Engineer: The target is an RNA recognition motif domain-containing protein from Taibaiella, possibly just one domain of it: MNIFVGNLTAIVQLKHLRNLFSKFGSVSRVMIIRESRAILPRIFCWVVMKERADALRAIKTLDHSEFMQRTILVNEAVLVSDTK

The starting design is a 93-residue minibinder: DDDDDVEIELKITIEEDDGGRIITITLTVRDPDDNITVTSRFPLPDGEDVSEAIRTQIKRVAREVIRRVGDEEEAEMLKSVFDYRLELLDLPQ

Predicted structure:
């Protein structure tokens, strides 16, 4: 199951995100997307968890929580065009 | 396993010159096995929609990065990531 994480601090590293989500279950992959300041200076993360139940629990627990002094946003990564 | 973890850098630079804007989009994908960088640099005349031009060029550089990725599972995942990220760019801001 694919998880989107937004509003991350600029100093976040792969290990921080892997450790955070590993508390909920098996993490298959972590991807950090770093967008430079020109248009949209944001740090995002894509987390792939093996078990959907663990991913849903992670989303419920972590969404709007504090992580590394920022309130992070956590939701299932589903394309809007695919949800119809 | 952290061997499959990926860092993605998307850099968007807008420079102004006498005839309009020059936009540079650089997409880098790094993991333990790969370090792929694709750059698109293009002029945007005054009056053109910047957001639409950027979206189009991000799609182009993303396709090229995905084509260069050797691991099929990583390539498929990157496609999903960039498709989702492009949907976010469609929001009015």
């Amino acid at each position: 199951m694919n998880i989107f994480v937004g509003n991350l601090t600029a100093i976040v590293q792969l290990k921080h995100l892997r450790n955070l989500f590993s508390k909920f279950g098996s993490v298959s992959r972590v991807m950090i997307i770093r967008e430079s300041r020109a248009i949209l200076p944001r740090i995002f993360c894509w987390v792939v968890m093996k078990e959907r139940a663990d991913a849903l629990r992670a989303i419920k627990t972590l969404d709007h929580s504090e992580f590394m002094q920022r309130t992070i946003l956590v939701n299932e990564a589903v394309l809007v065009s695919d949800t119809k | 396993d952290d061997d499959d973890d990926v860092e993605i850098e998307l850099k968007i630079t807008i420079e102004e010159d006498d005839g309009g804007r020059i936009i540079t989009i650089t997409l880098t994908v790094r993991d333990p096995d790969d370090n792929i960088t694709v750059t698109s640099r293009f002029p945007l005349p005054d009056g053109e929609d910047v957001s639409e031009a950027i979206r189009t060029q991000i799609k182009r550089v993303a396709r090229e990065v995905i084509r260069r990725v050797g691991d099929e599972e990583e390539a498929e995942m990157l496609k999903s990531v960039f498709d989702y990220r492009l949907e976010l760019l469609d929001l009015p801001q």

Where do they meet?

Analyst: Mostly on the target's sheet. The binder's first strand pairs with the target backbone from Val30 to Ser36, and the loop before it reaches target Leu14, Arg18 and Arg29. The binder's second helix covers target Phe4, Met31, Ile33, Phe44 and Trp46. All structures and binding changes here are computed predictions, with no measurement to confirm them.

Engineer: What does Asp1Met + Asp4Tyr + Ile14Trp + Leu78Val do to the binder?

Analyst: It gives a large predicted loss. The pose shifts, with binder Tyr4 pairing with the backbone of target Val30 and Ile32. Binder Asp5 loses its hold on target Val30 and its salt bridge to Arg18, which binder Asp3 takes over. The altered strand pairing may be the cost.

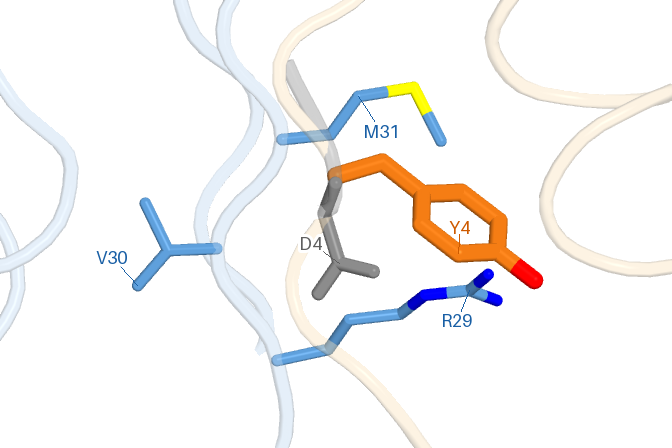
Asp4Tyr near target Arg29, Val30 and Met31, with the old binder laid onto the new pose, the old side chain gray, the new orange and target residues blue. Only one of the repeated predictions is pictured each time, with dashes for its possible hydrogen bonds; the text goes by what most predictions agree on, which may be fewer bonds.

Engineer: And Asp1Asn + Ile8Val + Leu78Asp + Leu88Asn?

Analyst: The calculation strongly disfavors it. Binder Asp78 gains a salt bridge to target Arg29, but Asn88 gives up leucine's contact with target Phe4, and the helix also loses contacts with target Met31, Glu35 and Leu79. Val8 keeps isoleucine's contacts, so the polar replacements in the helix seem the likelier cause.

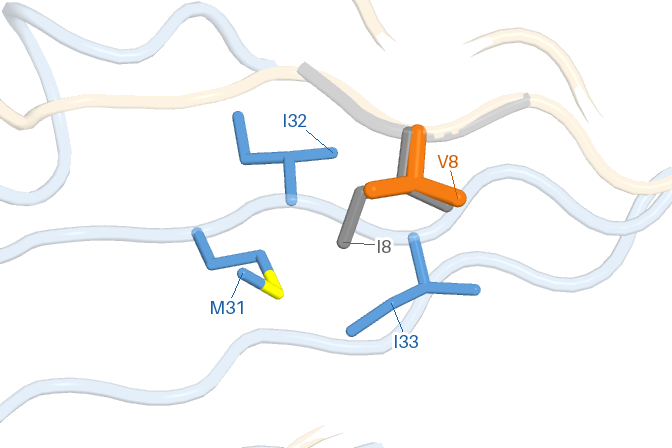
Ile8Val beside target Met31, Ile32 and Ile33.

Engineer: How does Asp1Ser + Ile58Lys + Glu73Asp fare?

Analyst: Predicted binding is improved, and this variant becomes the current lead. Binder Ile58 has no stable target contact, whereas lysine forms a salt bridge with target Glu35, despite the positive Arg37 nearby. Binder Ser1 retains the backbone hydrogen bond to target Arg18, and position 73 stays off the interface. The new charge pair is a plausible reason, though it is not isolated.

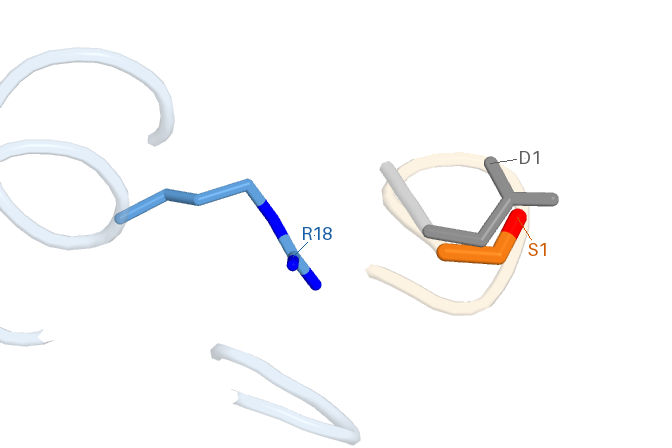
Asp1Ser next to target Arg18.

Engineer: What about Asp2Pro + Leu10Ile?

Analyst: Predicted binding is essentially unchanged, so neither edit is kept. Binder Pro2 rests against target Arg18 as aspartate does. Ile10 preserves the binder's backbone hydrogen bonds to target Arg34 and Ser36 and its contact with Glu35.

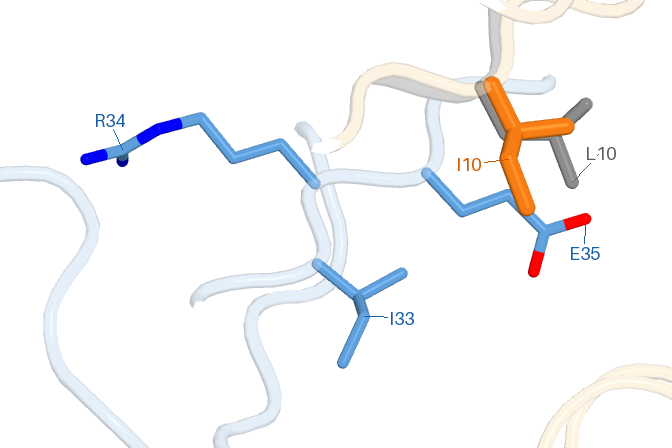
Leu10Ile alongside target Ile33, Arg34 and Glu35.

Engineer: And Glu72Lys + Ser80Pro + Leu89Pro?

Analyst: That is predicted to weaken binding. Binder Pro80 sits more closely against target Trp46 and Leu79, but Pro89 loses leucine's contact with target Glu35, and binder Leu78 leaves target Met31. Position 72 remains uninvolved. Proline lacks the backbone hydrogen that helices use for bonding, so one in mid-helix at 80 may distort the binder.

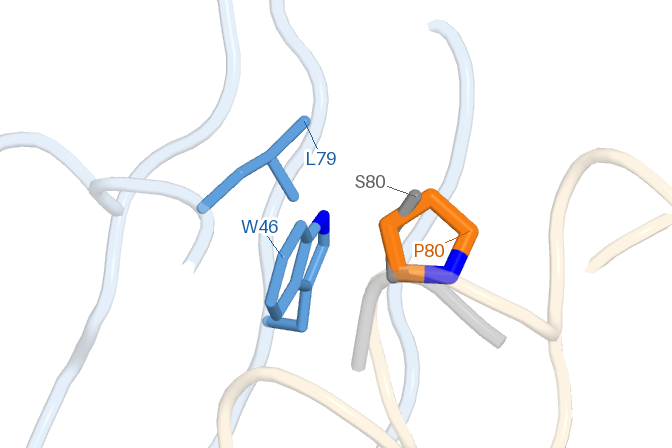
Ser80Pro with target Trp46 and Leu79.

Engineer: What happens with Asp2Ala + Leu10Ile?

Analyst: The calculation has no real preference, and the current lead stays. Both new residues keep the old partners. Binder Ile12 and Leu89 pick up target Glu35 and Phe44, respectively, without evident benefit.

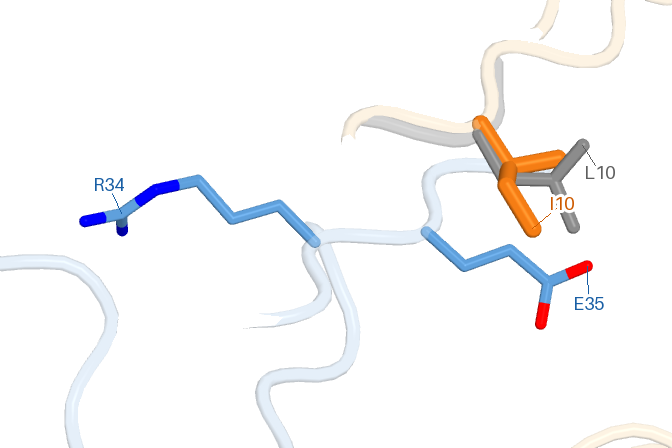
Leu10Ile beside target Arg34 and Glu35.

Engineer: How about Ile8Phe + Leu78Ile + Tyr84His?

Analyst: It is expected to hurt. Binder Phe8 reaches target Met31 while binder Ile78 lets go of it. His84 keeps target Trp46 and hydrogen-bonds to the backbone of target Val78, but loses tyrosine's contacts with target Phe4, Asn75, Ala77 and Leu79. The cost cannot be assigned to one edit.

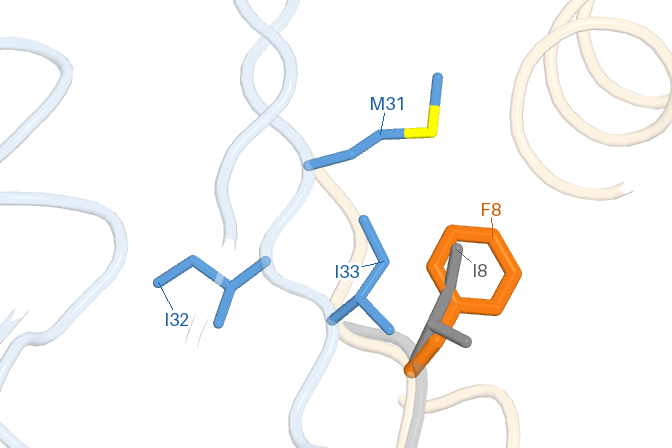
Ile8Phe near target Met31, Ile32 and Ile33.

Engineer: And Glu7Arg + Ile8Val + Glu9Asp + Pro92Ala?

Analyst: Predicted binding is reduced. Binder Arg7 still meets target Leu14, Val8 maintains the strand pairing and adds target Met31, and binder Asp9 and Ala92 only graze the target. These contacts do not explain the loss.

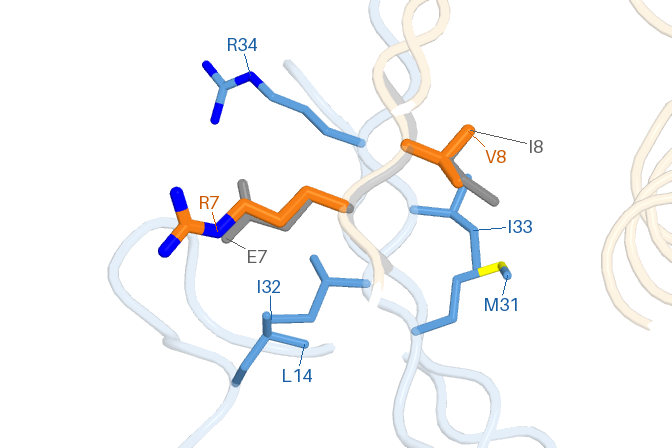
Ile8Val and Glu7Arg with target Leu14 and Met31 through Arg34.

Engineer: What comes of Asp4Asn + Leu10Ile + Gly70Lys + Tyr84Phe?

Analyst: There is no clear predicted change, and nothing carries forward. Binder Phe84 loses tyrosine's hydrogen bond to target Asn75 but still covers the patch around target Phe4 and Trp46, suggesting that the hydroxyl is dispensable. Binder Asn4 and Ile10 keep their backbone bonds, and Lys70 finds no partner.

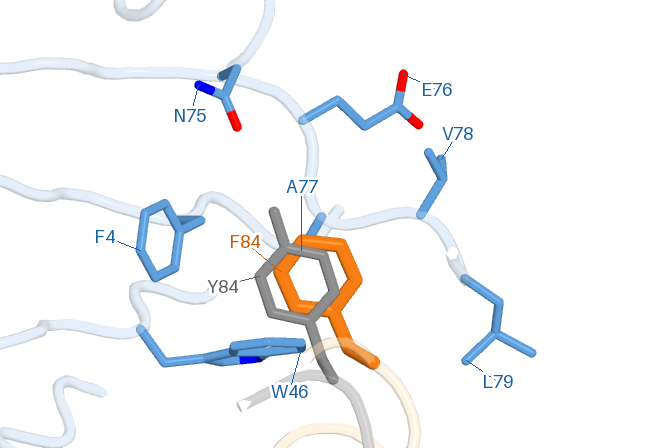
Tyr84Phe among target Phe4, Trp46 and Asn75 through Leu79.

Engineer: And Ile8Val + Leu10Ile + Glu74Leu + Met77Asp?

Analyst: This variant is favored by the calculation and becomes the current lead. Binder Asp77 trades methionine's contacts with target Trp46 and Val48 for a salt bridge to target Arg29. Binder Leu74 lies against that same arginine, which glutamate only brushes. Val8 and Ile10, branched residues well suited to strands, preserve the binder's backbone pairing. Giving the arginine both an opposite charge and a nonpolar neighbor may explain the gain, although all the edits arrive together.

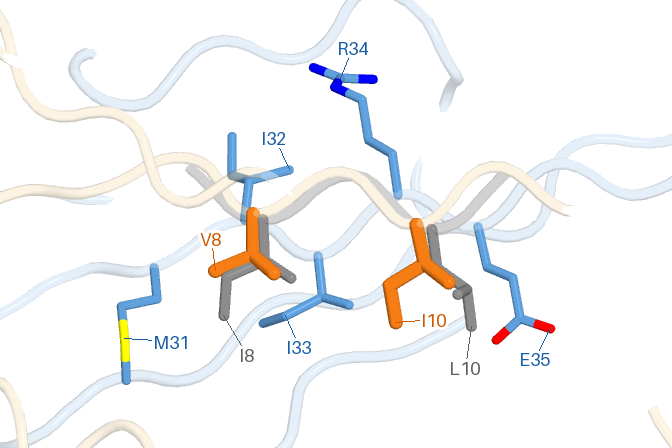
Ile8Val and Leu10Ile along target Met31 through Glu35.

Engineer: What about Asp5Val + Lys11Ala + Ile12Trp + Ile54Trp?

Analyst: Predicted binding falls sharply. Binder Val5 keeps target Leu14 but loses aspartate's salt bridge to target Arg18 and hydrogen bond to the Val30 backbone. Binder Ser1 and Asp4 lose their hydrogen bonds too. Trp12 still pairs with target Ser36 but leaves Glu35, while positions 11 and 54 offer little contact either way. A loosened N-terminal loop probably contributes.

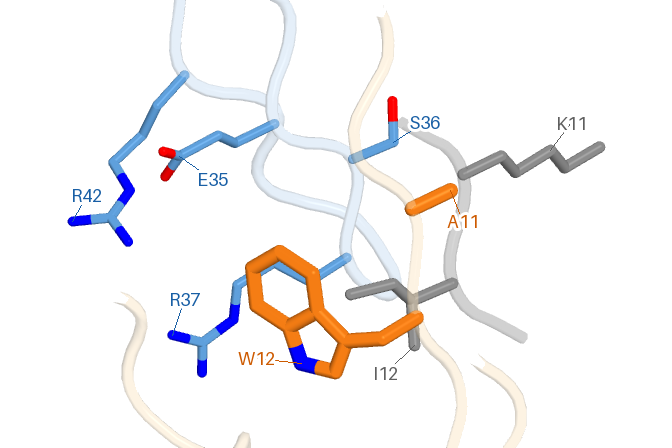
Ile12Trp and Lys11Ala near target Glu35, Ser36, Arg37 and Arg42.

Engineer: How does Glu7Tyr + Val8Ile + Leu78Trp + Tyr84Trp do?

Analyst: It is expected to hurt badly. Binder Tyr7 and Trp84 add hydrogen bonds to the target backbone at Leu14 and Val78, respectively, and Ile8 adds target Met31, so the contacts do not account for it. Binder Trp78 has no lasting target contact, and its bulk might disturb the binder's own fold.

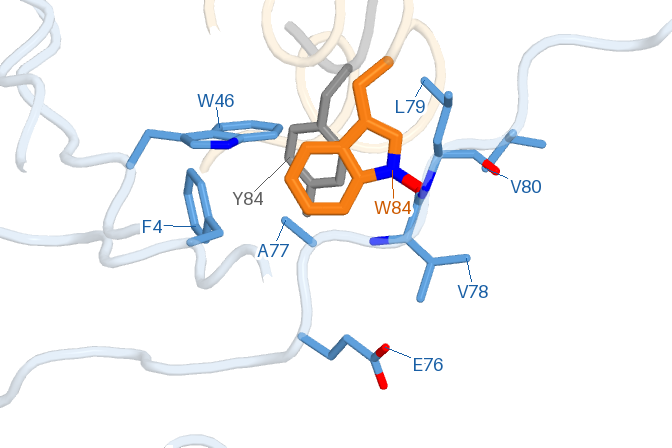
Tyr84Trp among target Phe4, Trp46 and Glu76 through Val80.

Engineer: And Ile10Gln + Leu74Trp + Asp77Trp + Leu89Asn?

Analyst: The predicted loss is large. Both tryptophans touch target Arg29, and binder Trp77 also reaches target Asn2 and Val48, but the salt bridge to the arginine disappears. Binder Gln10 and Ile12 no longer lean on target Glu35, and binder Val81 leaves target Ile33. The added bulk apparently cannot make up for these losses.

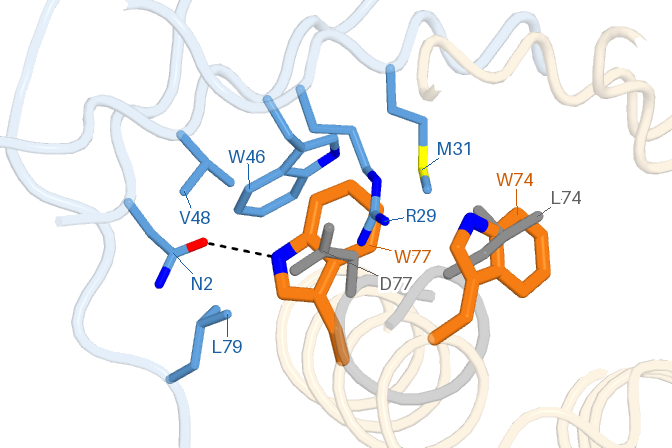
Asp77Trp and Leu74Trp with target Asn2, Arg29, Met31 and Val48.

Engineer: What does Val6Ala + Ser80Pro do?

Analyst: It is disfavored by the calculation. Binder Ala6 keeps its backbone bonds to target Val30 and Ile32, but the shorter side chain loses target Met31. Binder Pro80 settles against target Trp46. Lost nonpolar contact, helix strain or both could be responsible.

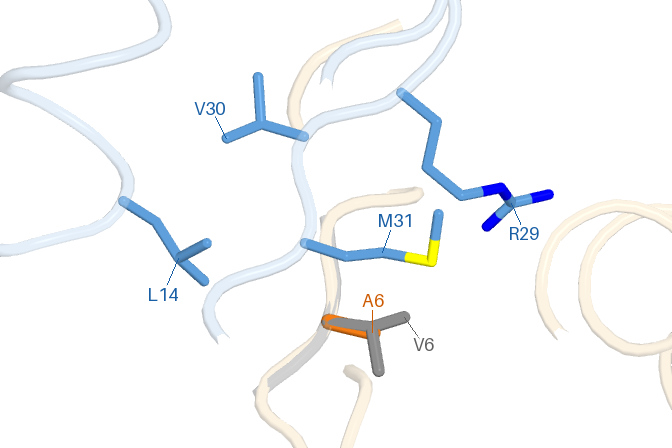
Val6Ala near target Leu14, Arg29, Val30 and Met31.

Engineer: And Val50Glu + Arg85Val?

Analyst: The pair is predicted to strengthen binding and joins the current lead. Binder Val85 keeps target Phe44, shedding both arginine's salt bridge to target Glu35 and its proximity to the positive target Arg42. Binder Leu89 also meets Phe44, while position 50 stays off the interface. A more nonpolar setting for that ring may help. Charge relief is less certain, since binder Lys58 and Asp90 now approach like charges on target Arg42 and Glu35, and neither edit appears alone.

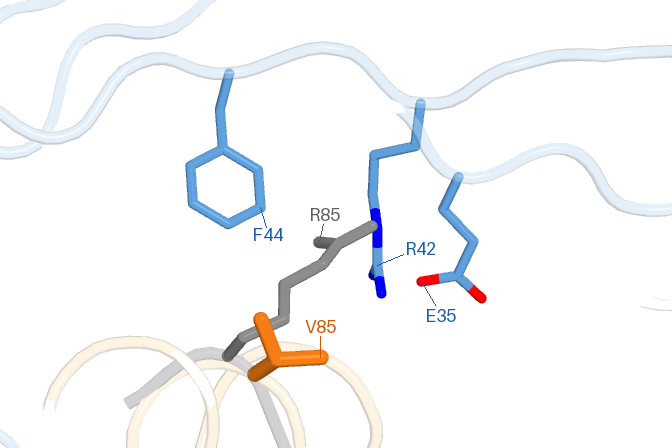
Arg85Val beside target Glu35, Arg42 and Phe44.

Engineer: How about Val81Thr + Tyr84Ala?

Analyst: Predicted binding is greatly reduced. Binder Thr81 loses target Phe44 and brings a hydroxyl among target Met31, Ile33 and Trp46. Of tyrosine's partners, binder Ala84 retains only Trp46, and binder Asp90 loses a salt bridge to target Arg42. Placing a polar group in this nonpolar patch while thinning its cover may be costly.

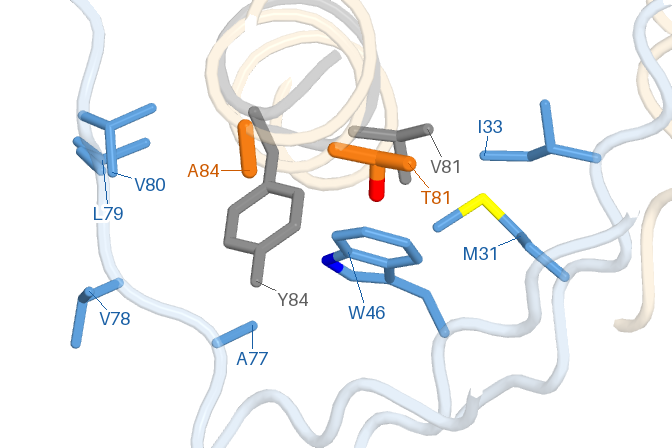
Val81Thr and Tyr84Ala with target Met31, Ile33, Trp46 and Ala77 through Val80.

Engineer: And Asp2Pro + Tyr84Thr + Glu87Ser + Leu89Pro?

Analyst: Predicted binding is about the same, so the current lead stands. Binder Thr84 also retains only target Trp46. However, binder Pro2 meets target Arg18, Ser87 meets target Val80, and Pro89 exchanges target Phe44 for a backbone hydrogen bond to target Arg42. These contacts may compensate, and a ring at 84 appears unnecessary in this combination.

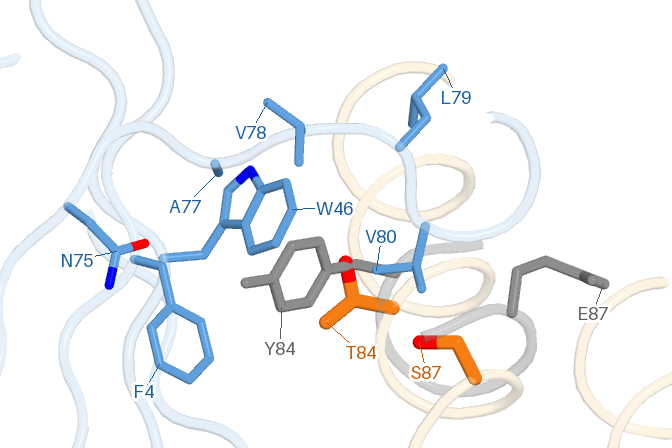
Tyr84Thr and Glu87Ser near target Phe4, Trp46, Leu79 and Val80.

Engineer: Which design is best overall?

Analyst: The one carrying Asp1Ser + Ile8Val + Leu10Ile + Val50Glu + Ile58Lys + Glu73Asp + Glu74Leu + Met77Asp + Arg85Val. Its predicted binding is far better than the start's, and its interface is confidently modelled: SDDDDVEVEIKITIEEDDGGRIITITLTVRDPDDNITVTSRFPLPDGEDESEAIRTQKKRVAREVIRRVGDEDLAEDLKSVFDYVLELLDLPQ

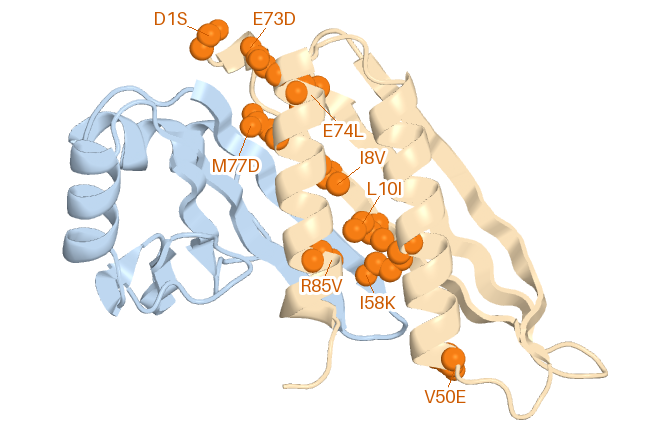
The final complex, with the target pale blue, the binder pale orange and side chains that differ from the start as orange spheres.

Engineer: So what does this target want from a binder?

Analyst: The predictions favor a strand that pairs with target Val30 through Ser36, using valine or isoleucine at binder positions 6, 8, 10 and 12, with binder Asp5 anchoring the preceding loop to target Arg18 and Val30. Over target Ile33, Phe44 and Trp46, they favor a nonpolar helix face built on binder Val81 and Val85. Tyrosine or phenylalanine at 84 extends that cover to target Phe4, though threonine is tolerated in one combination. At the edges they favor complementary charges: binder Lys58 for target Glu35, and binder Asp77, beside Leu74, for target Arg29.

They disfavor variants that replace binder Asp5 or Leu78, put proline at 80, combine a polar 81 with alanine at 84, or introduce tryptophans, even when contacts are added. Every variant combines edits, so each preference for a single position remains an inference.